A leucine on a loop of the target, a DUF4258 domain-containing protein, sat in the middle of the binding site, within reach of all three complementarity-determining regions (CDRs) of the starting nanobody.

Target sequence: MIYFQVKTPLGFFVSTTRAYWNRIITLKHPSMRGSEDNVQKTLSYPDEIRRSRQDKNVLLFYKRYGSIFICVVIRWHNNRGFIITTYKTTKIKEGESIWQK

Starting nanobody: QVQLQESGGGLVQAGGSLRLSCAVSGSFFFINNMGWYRQAPGKQREFVASIDFLDNTKYRDSVKGRFTISRDNAKNTVYLQMNSLKPEDTAVYYCNAKIVLSRRNPDLYEYWGQGTQVTVSS

Predicted starting complex, target first:
């Protein structure tokens, strides 16, 4: 069951399920609890999209929120994206930039 | 005003090779996916190969190992290298692309070329 789905600037949709979102906020990054709107905005209106050097089908969407960024990490497959994880960060370090605002 | 222009078709003997090209021109923002389809007389158009913006490729089973799709992002061009051609590969080959036209509206639109004839003789 899809919890939310958003269209990205690259023309594909990214989604997550309630179960997987709950896993992110309970096990991986509790600080993202309640950040669904910001995650959706980061996917729809990112400042930069980077391609992982370790897995070519992993993309990192970054958006600045004051002094920090939100990063949403997705796996791309068959013209759809699925959220792997999301977190707050002060630095953009990973990957090769493939899209900029 | 997006246009897809195929080239490289022609007549070749069985066992031979051809390289098809498809260039995208006009006003657009981002090419998400490109590919090749083919249609023989009296038959339905069928998928041949595709390549996405992350360079993942897909092939129809009957062309795997013989055909190779590649792209040149700087030229907005996709290529289909066709080796070990067989008479059953005879068809009109159509270029296909899925494209975002503008940053403001990231909807994905599908475009087709006019087609290029490939004829493989026995």
């Amino acid at each position: 069951m899809i919890y939310f789905q958003v269209k990205t600037p690259l023309g594909f949709f990214v989604s997550t399920t309630r179960a997987y979102w709950n896993r992110i906020i309970t096990l991986k990054h509790p600080s993202m609890r309640g950040s669904e709107d910001n995650v959706q905005k980061t996917l729809s209106y990112p400042d930069e999209i980077r391609r992982s050097r370790q897995d070519k089908n992993v993309l990192l969407f970054y958006k600045r929120y004051g002094s920090i960024f939100i990063c949403v990490v997705i796996r791309w497959h068959n013209n759809r994206g699925f959220i792997i994880t999301t977190y707050k960060t002060t630095k953009i370090k990973e990957g090769e930039s493939i899209w900029q605002k | 005003q997006v246009q897809l222009q195929e080239s490289g078709g022609g007549l070749v003997q069985a066992g031979g090779s051809l390289r098809l090209s498809c260039a995208v021109s006009g006003s657009f923002f981002f090419i998400n996916n490109m590919g090749w389809y083919r249609q023989a007389p009296g038959k339905q158009r069928e998928f041949v190969a595709s390549i996405d913006f992350l360079d993942n490729t897909k092939y129809r089973d009957s062309v795997k190992g013989r055909f190779t799709i590649s792209r040149d992002n700087a030229k907005n061009t996709v290529y289909l290298q066709m080796n070990s051609l067989k008479p059953e590969d005879t068809a009109v080959y159509y270029c296909n692309a899925k494209i975002v036209l503008s940053r403001r509206n990231p909807d994905l639109y599908e475009y087709w070329g006019q087609g290029t004839q490939v004829t493989v003789s026995s």

That leucine, target L10, belonged to a stretch running from K7 to F12. The binder's CDR3 lay along this stretch, while CDR1 also reached target W99 and CDR2 covered target L59 and W76. Residues are numbered sequentially along each chain, not by an antibody scheme.

All structures and binding outcomes described here were computed, not measured. Each round made one substitution in the best design so far, called the parent, and was judged against it.

## Round 1: F30R

When F30R was applied to the binder, predicted binding stayed about flat. This CDR1 phenylalanine had rested against target L10, and arginine did too, presumably through the hydrocarbon part of its side chain. Elsewhere, binder R103 gained contact with target W99, while binder F53 lost target L59 and binder P106 lost target T8. These changes may have roughly cancelled, and the starting design remained the parent.

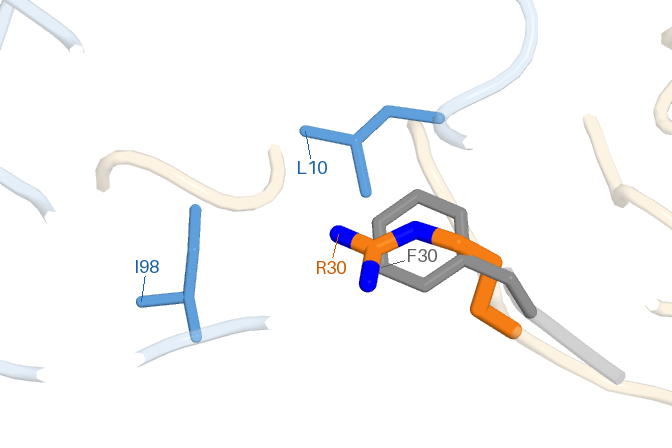
F30R beside target L10 and I98, with the old side chain in gray, the new one in orange and target residues in blue. Only one of the repeated predictions is pictured each time, with dashes for its possible hydrogen bonds; the text goes by what most predictions agree on, which may be fewer bonds.

## Round 2: D52N

Consider D52N in CDR2, which improved predicted binding. Aspartate had lain against target W76, whereas the similarly shaped but neutral asparagine only grazed it. Binder F29 now reached target P9, and binder R103 met target W99 and hydrogen-bonded to the backbone of target P46. Removing a charge from beside an aromatic ring may have lowered the cost of shedding water there, though the new contacts could also account for the gain. This variant became the parent.

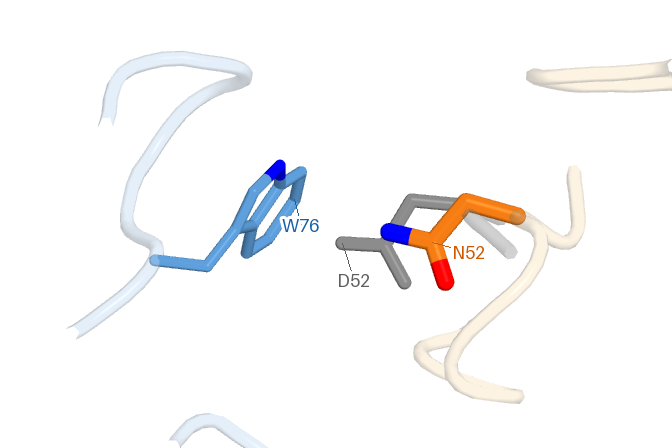
D52N beside target W76.

## Round 3: V100S

In the V100S variant, the binder's predicted hold on the target was far weaker. The CDR3 valine had only brushed target P9, L10 and G11, yet with serine the binder could not be placed reliably. Such light contact does not explain so large a loss. Valine may have supported the shape of CDR3 in a way that small, polar serine could not, and it was retained.

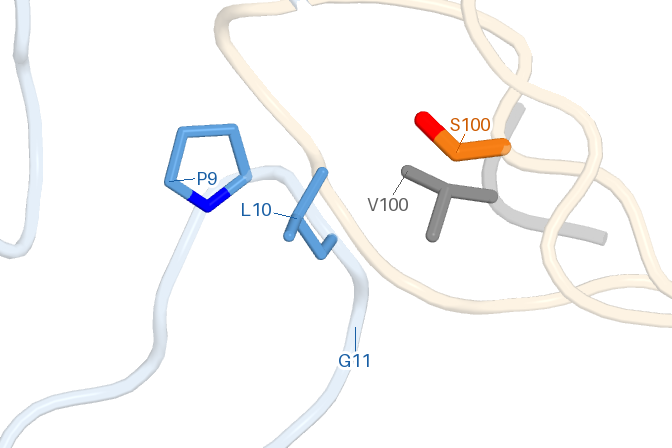
V100S with target P9, L10 and G11.

## Round 4: R103H

With R103H applied to CDR3, computed binding stayed about level. Arginine had hydrogen-bonded to the backbone of target P46 and leaned on target W99, while the shorter histidine found no lasting partner. Binder L54 regained a contact with target R51 that had disappeared in round 2. Either that compensated or the arginine's contacts were worth little. The parent was unchanged.

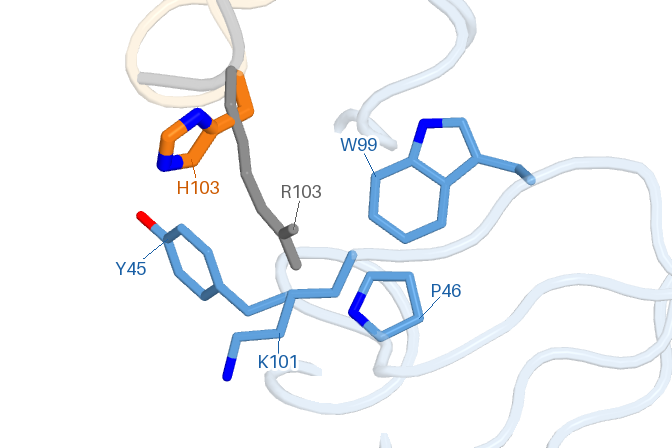
R103H with target Y45, P46, W99 and K101.

## Round 5: F30R

Consider F30R again, now alongside N52, where it made predicted binding far worse. In this parent, binder F30 touched target L10 and W99, and replacing it left no dependable model of the complex. A charge could be costly between those hydrophobic side chains, but the contacts do not fully explain why round 1 tolerated it. A substitution's effect can depend on the rest of the design. F30 stayed.

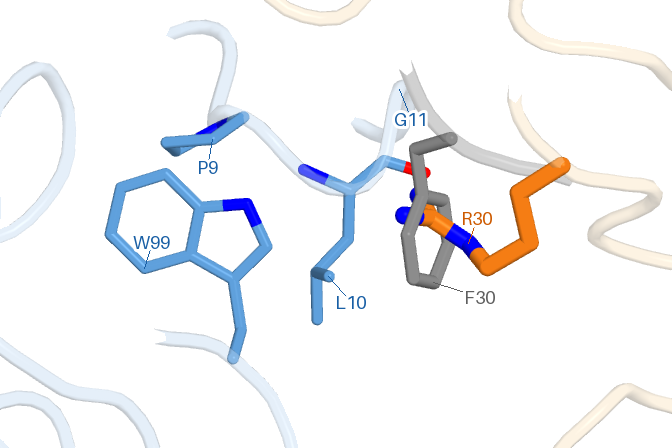
F30R with target P9, L10, G11 and W99.

## Round 6: F53N

In the F53N variant, the modelled grip on the target was far weaker. The CDR2 phenylalanine had nestled among target L10, F12, L59, W76 and I98, and with asparagine no convincing bound arrangement emerged. A small polar amide probably could not cover this hydrophobic patch or find hydrogen-bond partners in it. The substitution was dropped.

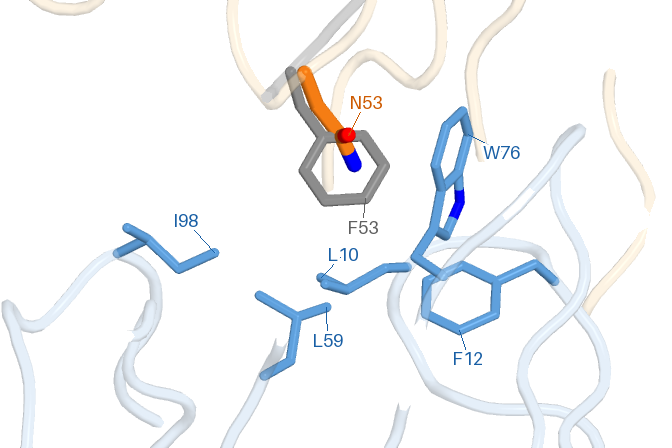
F53N laid onto the parent's pose, with target L10, F12, L59, W76 and I98.

## Round 7: P106Y

When P106Y was introduced into CDR3, predicted binding went up. Proline had lain along target K7, T8 and P9. Tyrosine preserved those contacts and added a hydrogen bond to the backbone of target S44, suggesting that its ring covered the same surface while its hydroxyl reached farther.

Binder L54 also picked up target R51. The gain came even though binder F53 lost target W76 and binder R103 let go of target P46 and W99. The new parent carried D52N and P106Y.

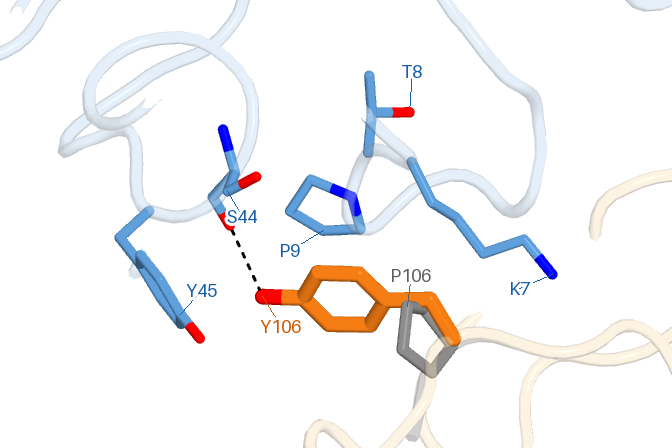
P106Y with target K7, T8, P9, S44 and Y45.

## Round 8: N56G

Consider N56G in CDR2, which left computed binding about where it was. The binder's asparagine had hydrogen-bonded to target K56 and N57, while glycine, having no side chain, made no persistent contact. Binder F53 recovered target W76, which may have offset the loss. Surface hydrogen bonds also often contribute little, because water can satisfy the same groups. The parent kept N56.

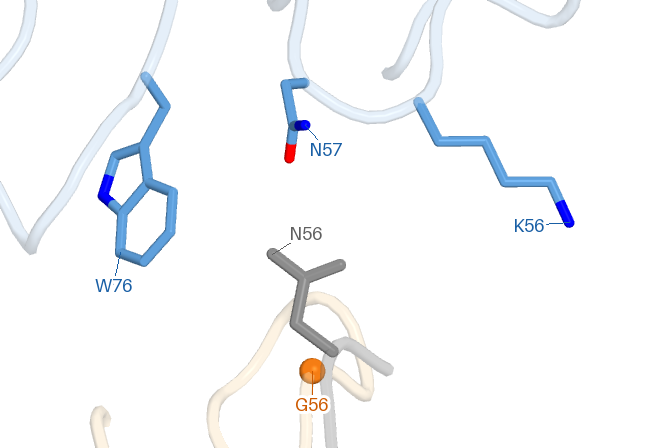
N56G with target K56, N57 and W76.

## Round 9: F29S

In the F29S variant, the binder's predicted hold was stronger. The CDR1 phenylalanine had pressed against target P9 and W99, whereas serine only skimmed W99. Binder F53 regained target W76, and binder R103 returned to target W99 as binder F30 left it. Binder framework residue R71 also came near target R51, a potentially repulsive pairing.

Removing the bulky ring may have let the other loops settle more favorably, outweighing the local loss. F29S joined D52N and P106Y in the parent.

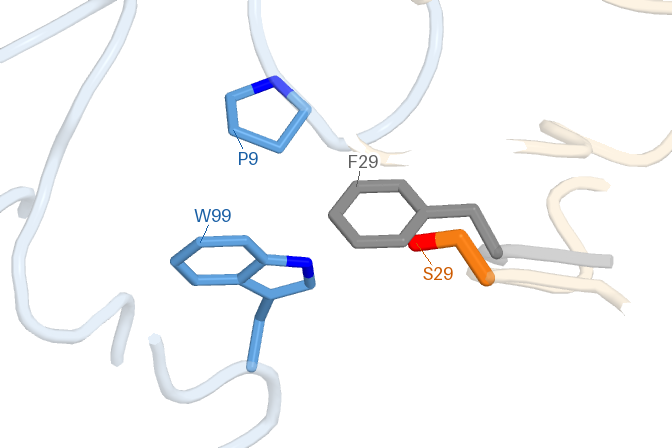
F29S with target P9 and W99.

## Round 10: N32R

Once N32R was applied to CDR1, modelled binding went down. Asparagine had formed hydrogen bonds to the backbone of target L10 and to target N79. Arginine bonded to the backbone of target L10 and G11 but gave up N79, and binder L108 lost its contact with target G11. The longer side chain may have crowded L108 while breaking a link between separate target loops. N32 was retained.

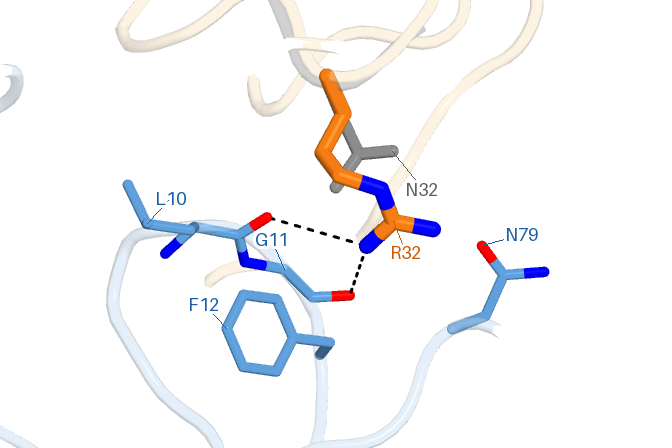
N32R with target L10, G11, F12 and N79.

## Round 11: F53H

Consider F53H, which greatly worsened predicted binding. With histidine replacing the phenylalanine that sat among target L10, F12, L59, W76 and I98, the binder had no trustworthy placement. Histidine is aromatic but smaller and more polar, so a flat ring alone was apparently not enough for this patch. The parent stood.

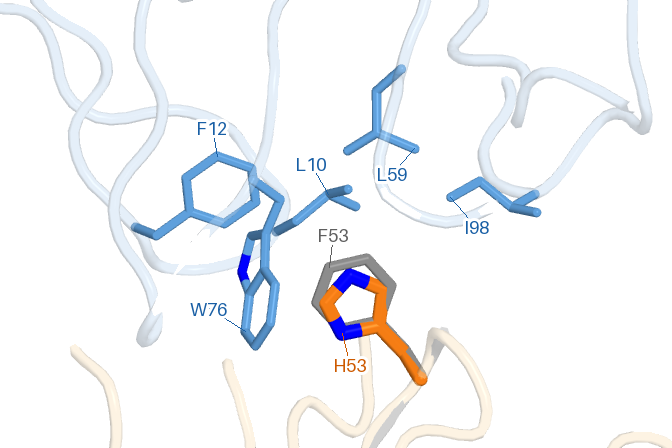
F53H laid onto the parent's pose, with target L10, F12, L59, W76 and I98.

## Round 12: F53R

In the F53R variant, the computed hold on the target was far weaker. Phenylalanine's fit in the hydrophobic patch again gave way to an uncertain complex. Arginine offered bulk, but probably at the price of burying a charge. Together with asparagine and histidine, it suggested that this position needed a nonpolar side chain, and F53 stayed.

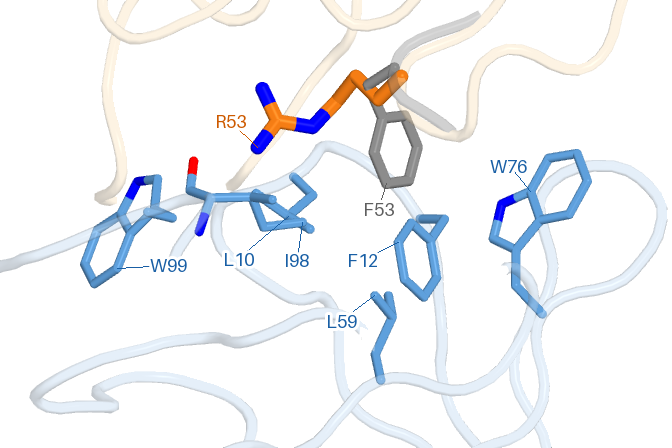
F53R laid onto the parent's pose, with target L10, F12, L59, W76 and I98.

## Round 13: F30I

When F30I was made in CDR1, predicted binding fell. Isoleucine touched target L10 just as phenylalanine had, but binder F53 lost target L59 and W76. The smaller, branched side chain may have altered how the binder sat around L10, so that the cost appeared in CDR2. It was not carried forward.

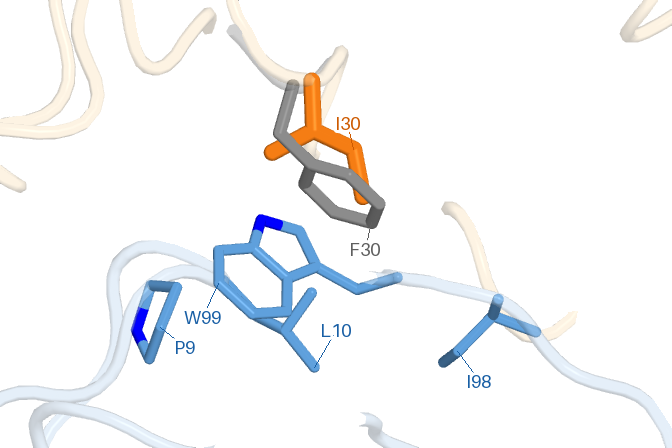
F30I with target P9, L10, I98 and W99.

## Round 14: F30M

Consider F30M, which weakened modelled binding. Flexible methionine also preserved the contact with target L10, yet binder F53 again lost target W76. Binder R71 moved away from the like charge of target R51 without rescuing the design. As with isoleucine, hydrophobicity alone seemed unable to replace the ring in this parent, which kept F30.

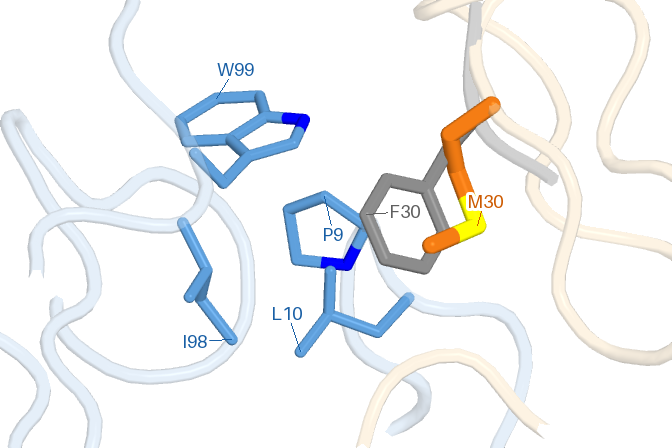
F30M with target P9, L10, I98 and W99.

## Round 15: L108S

In the L108S variant, the binder's expected grip was weaker. The CDR3 leucine had covered target G11, which serine scarcely reached, and no other contacts changed. Glycine leaves its backbone open to a neighboring side chain, so the loss of that nonpolar cover was the likely cause. L108 remained.

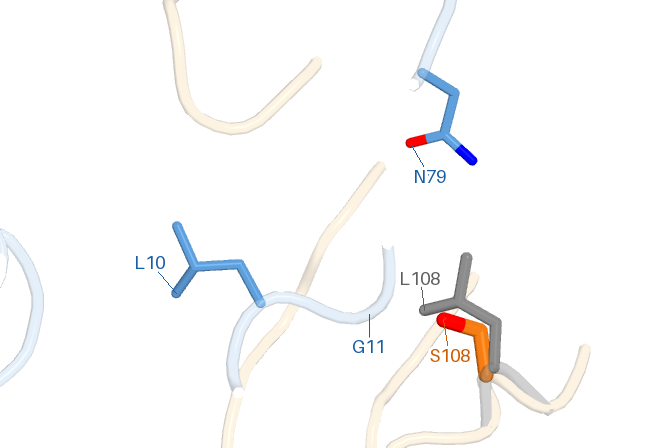
L108S with target L10, G11 and N79.

## Round 16: V100I

With V100I applied to CDR3, predicted binding went down. Isoleucine sat more firmly against target L10 and G11 than valine had, and binder Y106 gained a backbone hydrogen bond to target K7. However, binder N32 lost its bond to target N79, and binder F53 lost target L59 and W76. The extra carbon may have wedged the partners apart elsewhere. Taken with V100S, this suggested a narrow preference for a small hydrophobic residue, and valine was kept.

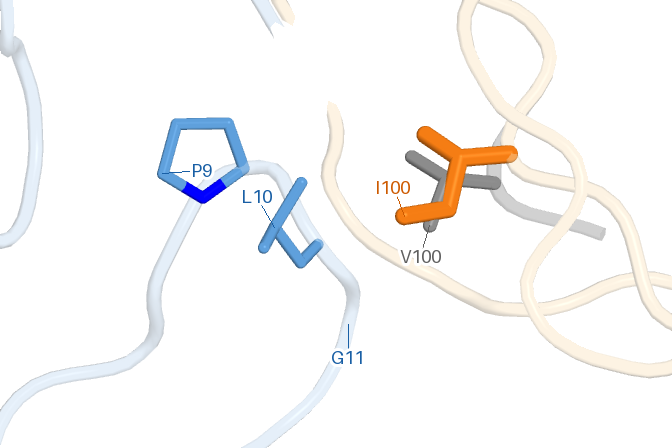
V100I with target P9, L10 and G11.

## What the predictions favored

The best design was the one made in round 9, which combined F29S, D52N and P106Y. It was predicted to bind far better than the starting nanobody, with a confidently modelled interface.

Final nanobody: QVQLQESGGGLVQAGGSLRLSCAVSGSFSFINNMGWYRQAPGKQREFVASINFLDNTKYRDSVKGRFTISRDNAKNTVYLQMNSLKPEDTAVYYCNAKIVLSRRNYDLYEYWGQGTQVTVSS

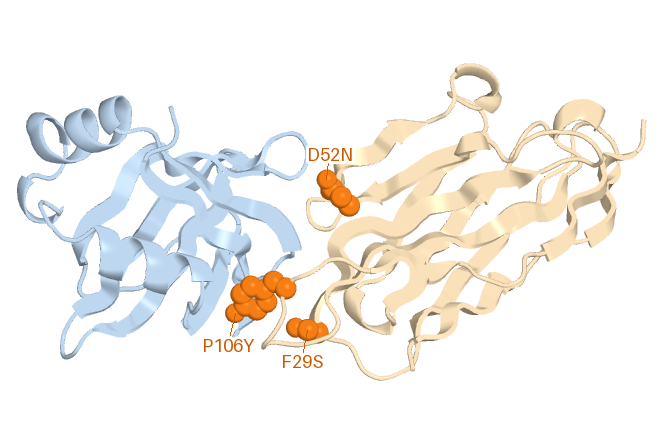
The whole final complex, with the target in pale blue, the binder in pale orange and the side chains introduced by F29S, D52N and P106Y as orange spheres.

The predictions favored a binder that surrounded target L10 and covered the hydrophobic patch beside it. Binder position 53 called for a large nonpolar ring against target L10, F12, L59, W76 and I98. Around the L10 loop, the preferred binder residues were phenylalanine at 30, a compact hydrogen-bonding asparagine at 32, valine at 100 and leucine at 108. Tyrosine at 106 extended the interface to target S44, while neutral asparagine suited 52 and small serine suited 29.

Binder positions 56 and 103 each tolerated the one replacement tried. The final model also held salt bridges from binder D55 to target R51 and from binder D107 to target K7, but their value went untested.

The predictions argued against polar or charged residues at binder position 53, serine at 100 or 108, extra bulk at 32 or 100, and replacing F30 once N52 was present. Closer contact at a single position was a poor guide: V100I added it and lowered predicted binding, whereas F29S gave it up and raised predicted binding.